A nanobody against an actinomycete NIPSNAP domain protein

An arginine on one helix of the target, a NIPSNAP domain-containing protein from Actinomycetota, was the most distinctive residue of the site. The starting nanobody surrounded it with framework and CDR3 side chains. All structures and binding effects described here came from computation rather than measurement.

Target sequence, possibly a single domain of the protein: MRFELRTYDIIAGGMQDWLTLFAGKVVPMHEKFGMPVRAAWVDEGRSQFIWVREFIGSGTLAEQEARYRASPERAEVIGDEPRKFILNMQVQVVAKAFPG

Starting nanobody: QVQLQESGGGLVQAGGSLRLSCAASGSFVSIEDAGWYRQAPGKEREQVAGIDSAGVTSYADSVKGRFTISRDNDTVYLQMNSLKPEDTAVYYCAAWLVRRGNIRQYFNYWGQGTQVTVSS

The two are predicted to dock like this:
């Protein structure tokens, strides 16, 4: 099973609105597409958002992401709204270090 | 260091055409997802077209059939045909620029904007 660790720098003053968008729209949409959100954190300074998603669907990571990114439902529900909040993203493919 | 630069704006009569270009510059980045946005005076900025890394396009209803987004390596284009006075706005390019490696890095960049004016 494969995971992505994602680290976002969020615009000043935008974290609460980002969290509202993430929890209300991003999380449910990820669940629908077999890419569940497994954990999420905000750093102490409240400028970085750190989260993990798992890929449990069929195909390669690239194929699963492509289906998600191409879906009309994602475009209608989320669209380009994340661009309002995110200055940059770091993405790393990771695996569990320990069983369980 | 990394920048997006729009070009191709200007004054055109209704029914005319313009082609906007957006070039990314900087060492060893590529364009992931990109889009064209516009803002008329007193209005909110709106997305008019988008294109992802796979070439999948999307359009606002107000421009479907008239505008075409396309891309090559480091450049994104907007072909605007059958222009109307209501298309008058500042047009902005925005893109996620990616540096690949063991950790992929995405940067949210906006251009400075280019004016499009459509006279009746």
């Amino acid at each position: 099973m494969r995971f992505e660790l994602r680290t976002y720098d969020i615009i000043a003053g935008g974290m609460q609105d980002w969290l509202t968008l993430f929890a209300g729209k991003v999380v449910p949409m990820h669940e629908k597409f077999g890419m569940p959100v497994r954990a999420a954190w905000v750093d102490e300074g409240r400028s970085q958002f750190i989260w993990v998603r798992e890929f449990i669907g069929s195909g390669t990571l690239a194929e699963q992401e492509a289906r998600y990114r191409a879906s009309p439902e994602r475009a209608e529900v989320i669209g380009d709204e994340p661009r309002k909040f995110i200055l940059n993203m770091q993405v790393q493919v990771v695996a569990k270090a320990f069983p369980g | 260091q990394v920048q997006l630069q729009e070009s191709g704006g200007g004054l055109v009569q209704a029914g005319g055409s313009l082609r906007l270009s957006c070039a990314a510059s900087g060492s060893f980045v590529s364009i992931e997802d990109a889009g064209w946005y516009r803002q008329a005076p007193g209005k909110e900025r709106e997305q008019v077209a988008g294109i992802d890394s796979a070439g999948v396009t999307s359009y606002a209803d107000s421009v479907k059939g008239r505008f075409t987004i396309s891309r090559d390596n480091d450049t994104v284009y907007l072909q605007m045909n059958s222009l109307k006075p209501e298309d008058t706005a500042v047009y902005y390019c925005a893109a996620w620029l990616v540096r690949r490696g063991n950790i992929r890095q995405y940067f949210n960049y906006w251009g400075q904007g280019t004016q499009v004016t459509v006279s009746s």

Numbering runs sequentially along each chain, not by an antibody scheme. That arginine was the target's Arg83. On one side lay a helical patch around Arg69, and on the other a strand from Leu87 to Gln92, which paired with the binder's CDR3 backbone. Every swap was made in the binder, on the best design so far, called the incumbent.

Design 1. Given Asp33 to Glu and Asn108 to Tyr, binding was predicted to drop sharply. Asp33 in CDR1 had formed a salt bridge with the target's Arg69. Asn108 in CDR3 had hydrogen-bonded to the target's Arg83 and to the backbones of Arg83, Ile86 and Leu87. The variant could not be placed reliably, so its contacts were unknown. A tyrosine ring would struggle to replace that compact amide, but either swap could have been responsible.

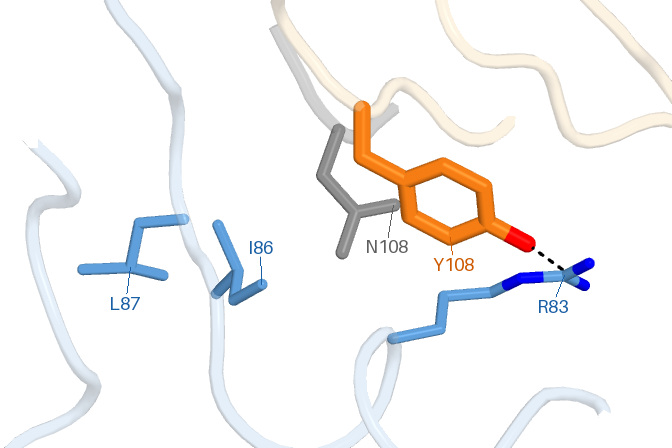
Asn108 to Tyr beside the target's Arg83, Ile86 and Leu87, with the old side chain gray, the new one orange and target residues blue. Only one of the repeated predictions is pictured each time, with dashes for its possible hydrogen bonds; some don't hold up in repeat predictions, and the text doesn't count them.

Design 2. The variant with Asp33 to Tyr and Tyr106 to Phe lost predicted strength against the incumbent. Phe106 in CDR3 kept tyrosine's backbone hydrogen bond to the target's Met89 and its contacts with Met89 and Val91. Uncharged Tyr33 only grazed the target's Arg69, and neighboring Glu32 lost its salt bridge to that arginine too. The missing charge pairing seemed the likelier cause.

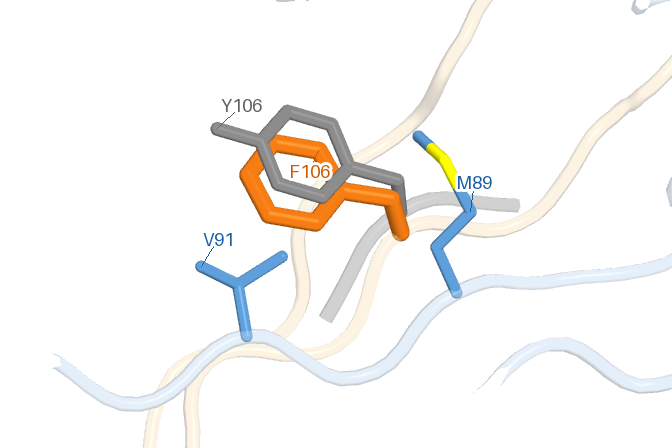
Tyr106 to Phe beside the target's Met89 and Val91.

Design 3. Binding was evaluated for Asp52 to Glu with Trp96 to Leu, which hurt it badly in the prediction. Asp52 in CDR2 had scarcely reached the target's Arg69, whereas Trp96 in CDR3 had lain across the target's Arg83, Ile86 and Met89. No dependable complex emerged. Leucine probably could not cover the same surface as the broad indole, though the swaps were not separated.

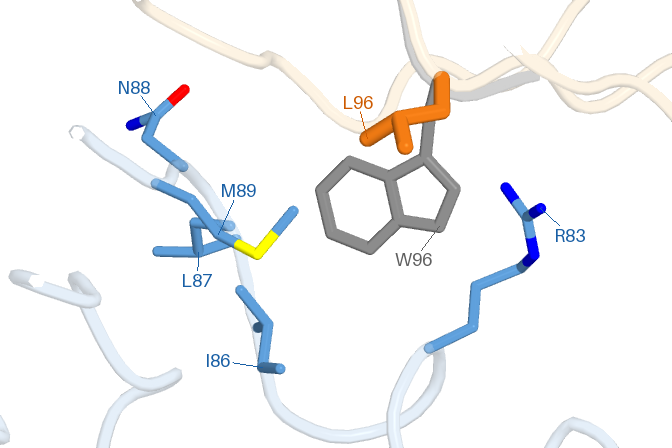
Trp96 to Leu beside the target's Arg83, Ile86, Leu87, Asn88 and Met89.

Design 4. With Thr57 to Ala, the binder was expected to bind about as before. Neither side chain at this CDR2 position made lasting contact with the target, so the interface had little to lose. The swap was not kept.

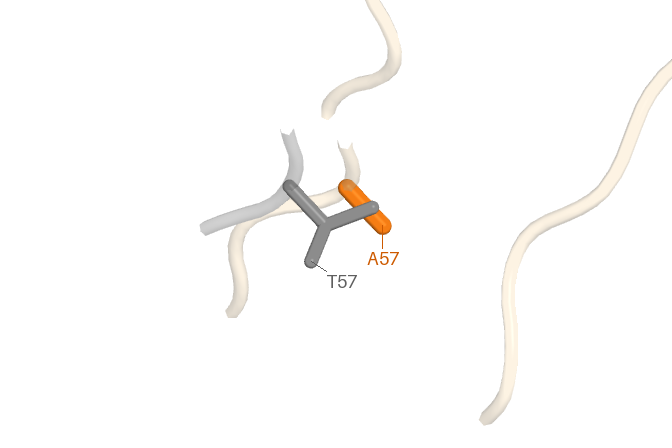
Thr57 to Ala, with no target residue near enough to draw.

Design 5. Once the binder acquired Asp33 to Arg and Ala94 to Trp, the modelled complex was far less stable. The first swap put a positive charge where an acid had paired with the target's Arg69. The second put a bulky ring where a CDR3 methyl group had rested against the target's Arg83. Repulsion and crowding were both plausible, but no trustworthy arrangement was found to distinguish them.

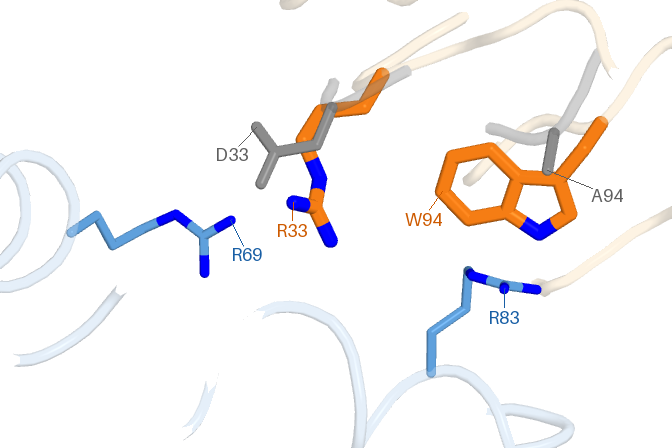
Asp33 to Arg and Ala94 to Trp, with the target's Arg69 and Arg83.

Design 6. With Tyr106 to Phe alone, the target was predicted to be held about equally tightly. The backbone bond and the ring's contacts with the target's Met89 and Val91 survived, so the hydroxyl appeared dispensable. This pointed to Asp33 to Tyr as the liability in design 2. The incumbent stayed.

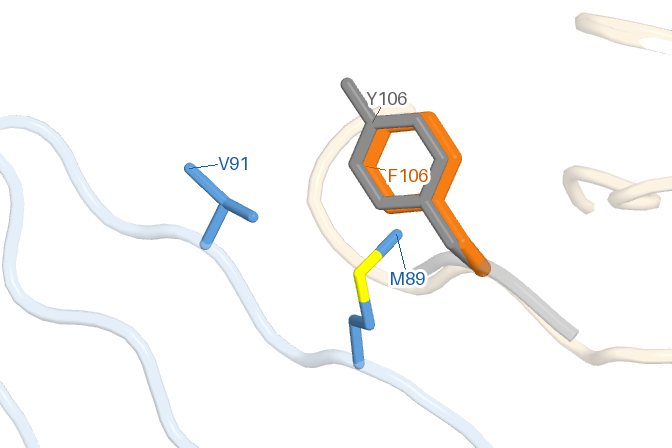
Tyr106 to Phe against the target's Met89 and Val91.

Design 7. Given Asn108 to His, computed binding fell steeply. No reliable placement remained, and this time a single swap was responsible. Histidine can donate and accept hydrogen bonds, but its larger ring presumably could not match the amide's geometry against the target's Arg83 and the backbone around Ile86.

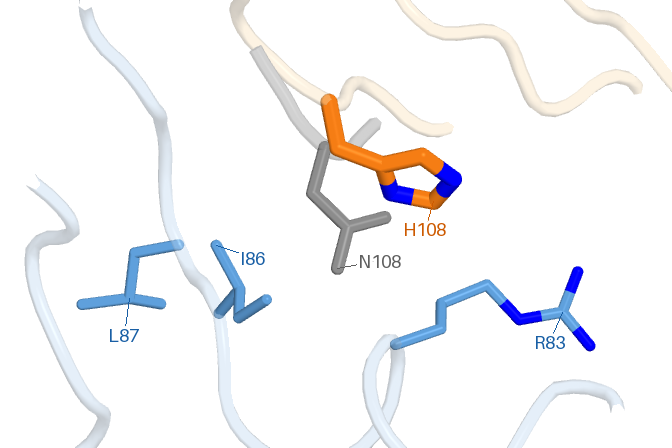
Asn108 to His beside the target's Arg83, Ile86 and Leu87.

Design 8. The Ile103 to Leu variant roughly kept the incumbent's predicted strength. This CDR3 isoleucine had leaned on the target's Gln90 and Gln92, while leucine only brushed Gln92. The binder's Glu32 and Arg104 lost their salt bridges, but its Gln47 and Gln105 gained contact with the target's Asp80 and Gln90, respectively. These shifts may have offset one another, and the swap was dropped.

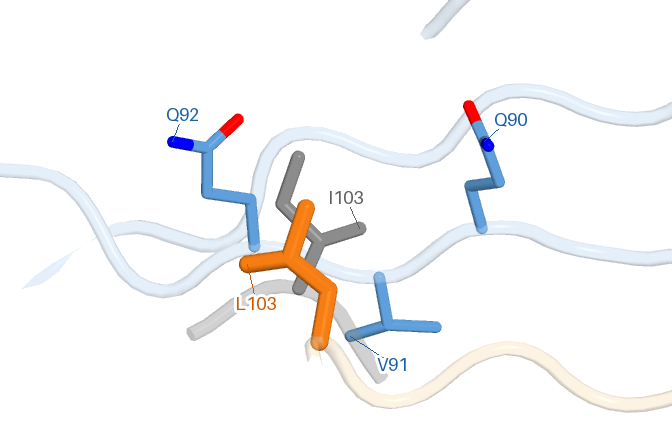
Ile103 to Leu beside the target's Gln90, Val91 and Gln92.

Design 9. Binding was modelled for Ser58 to Thr with Gln105 to Arg, which neither helped nor hurt appreciably. Position 58 in CDR2 stayed clear of the target. Arg105 in CDR3 lay against the target's Gln90 and hydrogen-bonded to it, where glutamine had made only passing contact. The added bond brought no evident benefit, and neither swap was kept.

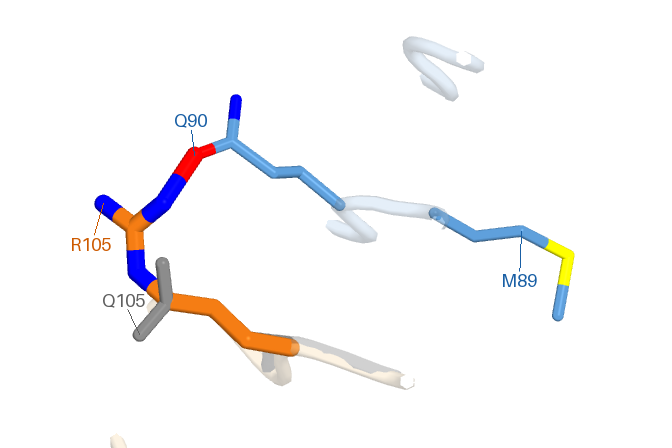
Gln105 to Arg beside the target's Met89 and Gln90.

Design 10. With Tyr106 to Phe and Tyr109 to Gly, the binder was expected to bind much as before. Phe106 again preserved the strand contacts, and Tyr109 in CDR3 had only skimmed the target's Arg83, so its ring seemed expendable. The binder's Glu32 again lost its salt bridge without an evident net penalty. The starting design remained the incumbent.

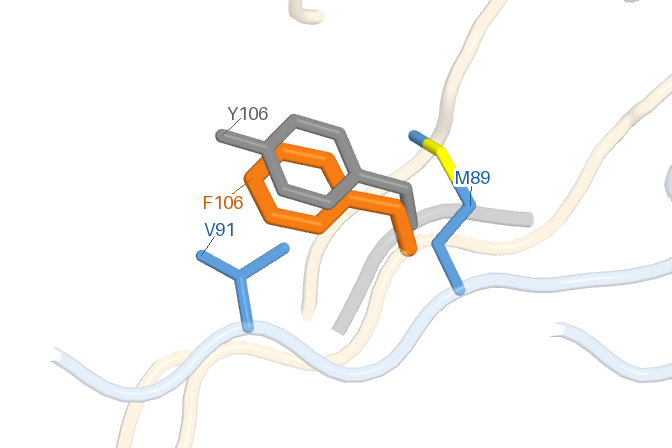
Tyr106 to Phe with the target's Met89 and Val91.

Design 11. Once the binder acquired Glu32 to Tyr and Asp52 to Thr, the modelled complex was more stable. Tyr32 in CDR1 gave up the salt bridge to the target's Arg69, instead lying against that arginine and hydrogen-bonding to the target's Glu65. Thr52, like the aspartate, hardly met Arg69, while the binder's Val56 gained contact with the target's Ala70. An aromatic ring suits arginine's flat guanidinium group, but the credit could not be divided. Both swaps were carried forward.

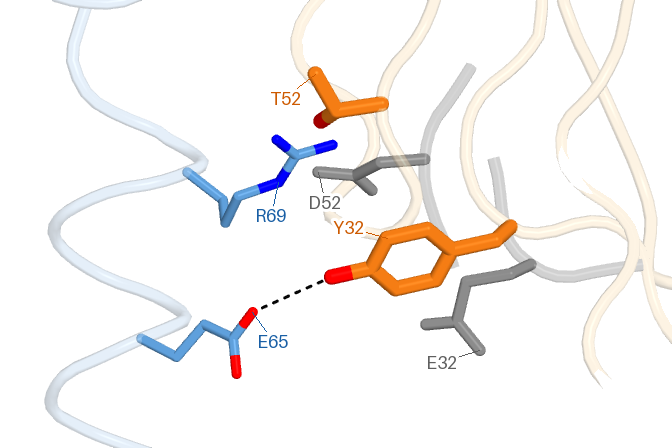
Glu32 to Tyr and Asp52 to Thr, with the target's Glu65 and Arg69.

Design 12. With Tyr106 to Ser and Asn108 to Phe, the target was predicted to be held far more weakly. The variant had no credible docked position. Serine removed the ring that had covered the target's Met89 and Val91, and phenylalanine had no side-chain hydrogen bonds to offer around the target's Arg83. Either loss might have sufficed.

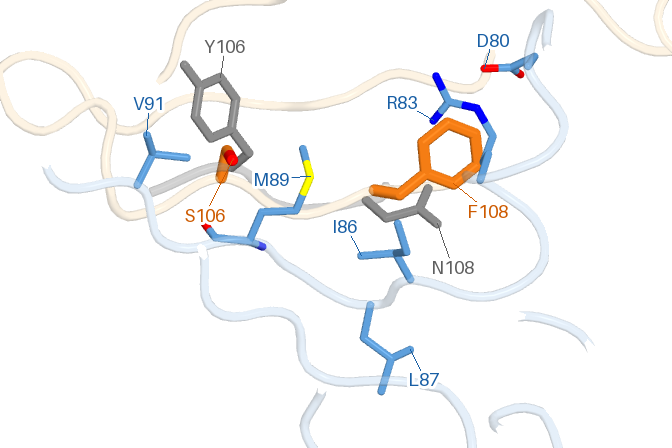
Asn108 to Phe and Tyr106 to Ser, overlaid on the incumbent's pose with the target's Asp80, Arg83, Ile86, Leu87, Met89 and Val91.

Design 13. Given Tyr32 to Thr and Arg104 to Pro, predicted binding dropped. Short Thr32 no longer engaged the target's Glu65 or Arg69. Pro104 in CDR3 retained a backbone hydrogen bond with the target's Val91 but lost arginine's salt bridge to the target's Glu4. Both ends of the interface gave something up, so neither could be singled out.

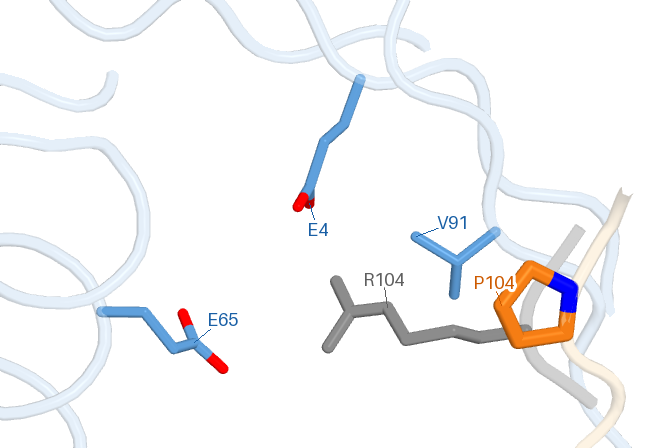
Arg104 to Pro, with the target's Glu4, Glu65 and Val91.

Design 14. The variant with Arg104 to Tyr and Asn108 to Asp lost computed strength against the incumbent. Tyr104 kept the backbone bond but not the salt bridge to the target's Glu4. Asp108 formed a salt bridge with the target's Arg83, yet the hydrogen bonds to the target's backbone disappeared, and the binder's Tyr37 and Ala94 lost contacts with Arg83. Aspartate is asparagine's size but cannot donate to backbone carbonyls, which may explain part of the decline.

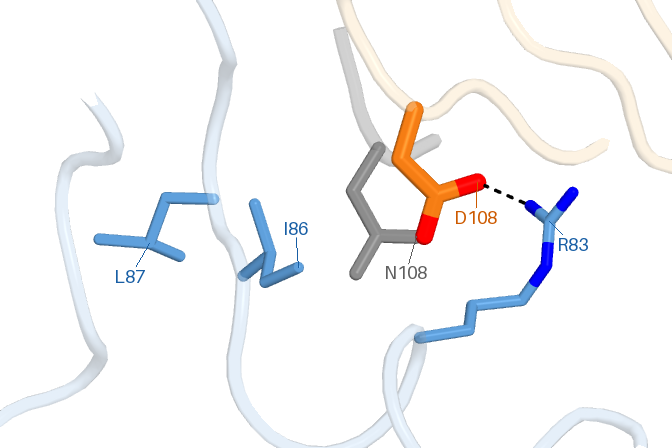
Asn108 to Asp beside the target's Arg83, Ile86 and Leu87.

Design 15. Binding was modelled for Val56 to Ala with Asn102 to Pro, which helped it. Ala56 in CDR2 still touched the target's Ala70, and Pro102 in CDR3 stayed at the fringe of the target's Val91 and Gln92. The binder's Thr52 now settled against the target's Arg69 and hydrogen-bonded to its backbone, while framework Tyr37 traded a hydrogen bond to Arg83 for packing. Alanine may have let CDR2 approach more closely, or proline may have steadied CDR3. Both were carried forward.

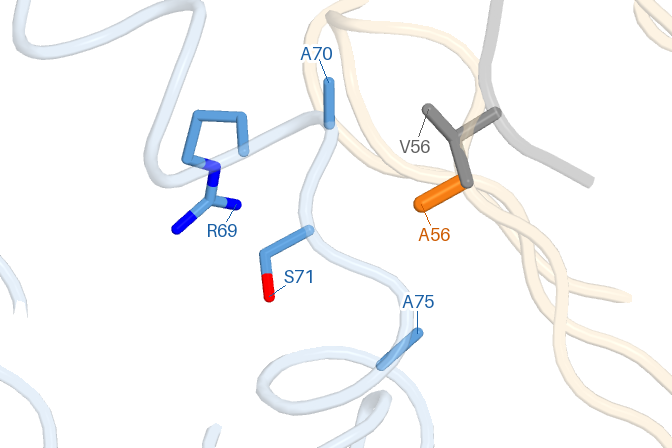
Val56 to Ala, with the target's Arg69, Ala70, Ser71 and Ala75.

Design 16. With Arg100 to Pro, the binder was expected to bind more avidly. Neither residue made sustained contact with the target, so contacts did not explain the gain. Proline may have stiffened CDR3 in a shape suited to the target's strand. This design became the incumbent.

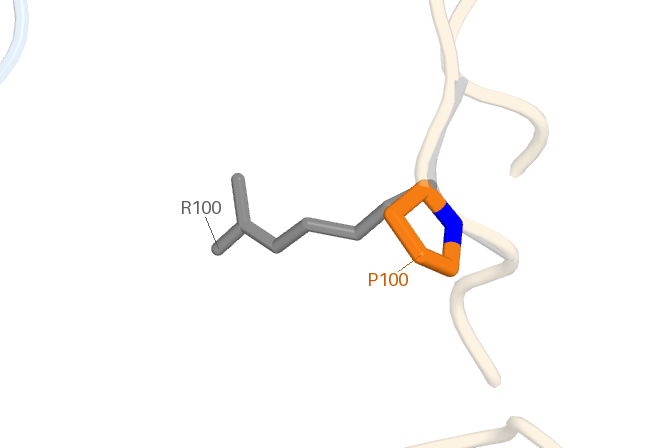
Arg100 to Pro, with no target residue within drawing distance.

Design 17. Once the binder acquired Asp33 to Ile and Tyr106 to Ala, the modelled complex was much less stable. Isoleucine could not supply the salt bridge to the target's Arg69, and alanine offered little to cover the target's Met89 and Val91. With no reliable structure for the variant, both explanations remained open.

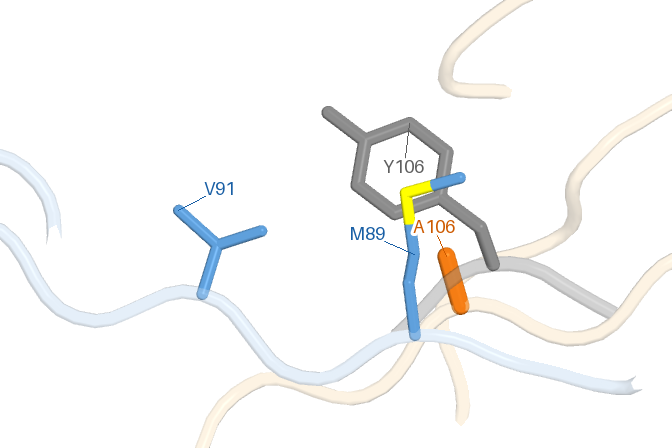
Tyr106 to Ala beside the target's Met89 and Val91.

Design 18. With Tyr32 to Asp and Arg104 to Thr, the target was predicted to be held more weakly. Asp32 made a salt bridge to the target's Arg69 but lacked tyrosine's packing and its bond to the target's Glu65, and the binder's Thr52 lost its hold on Arg69. Thr104 kept only the backbone bond to the target's Val91, forfeiting the salt bridge to Glu4. The new charge pair apparently did not cover these losses.

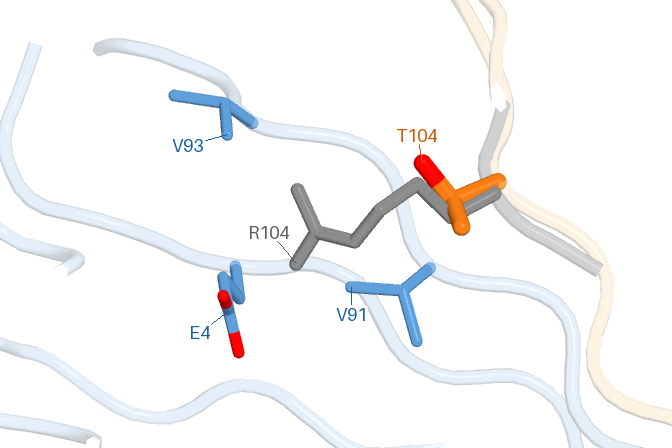
Arg104 to Thr, with the target's Glu4, Val91 and Val93.

Design 19. Given Thr52 to Ala, predicted binding dropped. Threonine had rested against the target's Arg69 and hydrogen-bonded to its backbone, whereas alanine, smaller and without a hydroxyl, hardly reached it. This lone swap indicated that Thr52 contributed in the incumbent's arrangement, and threonine was retained.

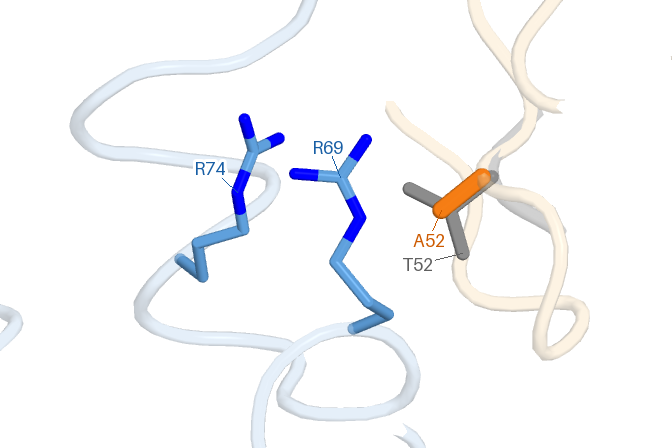
Thr52 to Ala beside the target's Arg69 and Arg74.

The best overall was design 16, which carried Glu32 to Tyr, Asp52 to Thr, Val56 to Ala, Arg100 to Pro and Asn102 to Pro. It was predicted to bind far better than the starting nanobody, with a confidently modelled interface.

Final sequence: QVQLQESGGGLVQAGGSLRLSCAASGSFVSIYDAGWYRQAPGKEREQVAGITSAGATSYADSVKGRFTISRDNDTVYLQMNSLKPEDTAVYYCAAWLVRPGPIRQYFNYWGQGTQVTVSS

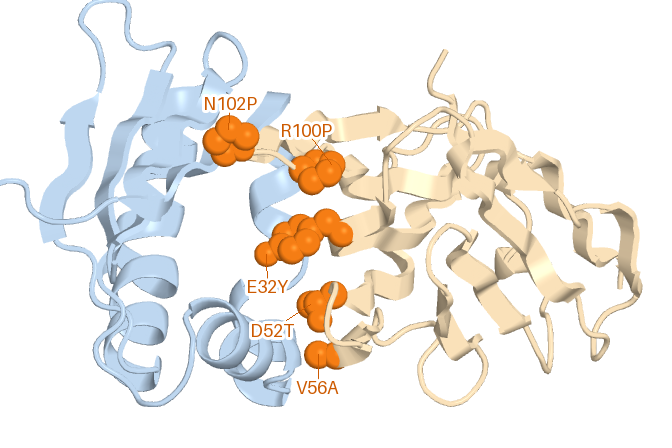
The whole final complex, with the target pale blue, the binder pale orange and side chains that differ from the start as orange spheres.

The predictions favored a binder that engaged three parts of this target. Around the target's Arg83, they favored the small amide of Asn108, enclosed by the binder's Tyr37, Ala94, Trp96 and Trp110. At the target's Arg69 helix, they favored acidic Asp33, aromatic Tyr32 and the hydroxyl-bearing Thr52, with small Ala56 nearby. Along the target's strand, they favored CDR3 backbone pairing, a tyrosine or phenylalanine ring at 106, and Arg104 facing the target's Glu4, with prolines at 100 and 102 possibly supporting the loop.

The clearest things to avoid were a ring at binder position 108 and trimming Thr52 to alanine. Replacing Asp33 or Arg104, shrinking Trp96 or Tyr106, enlarging Ala94 and putting an acid at 108 also accompanied weaker predicted binding, although each was tried only alongside another swap.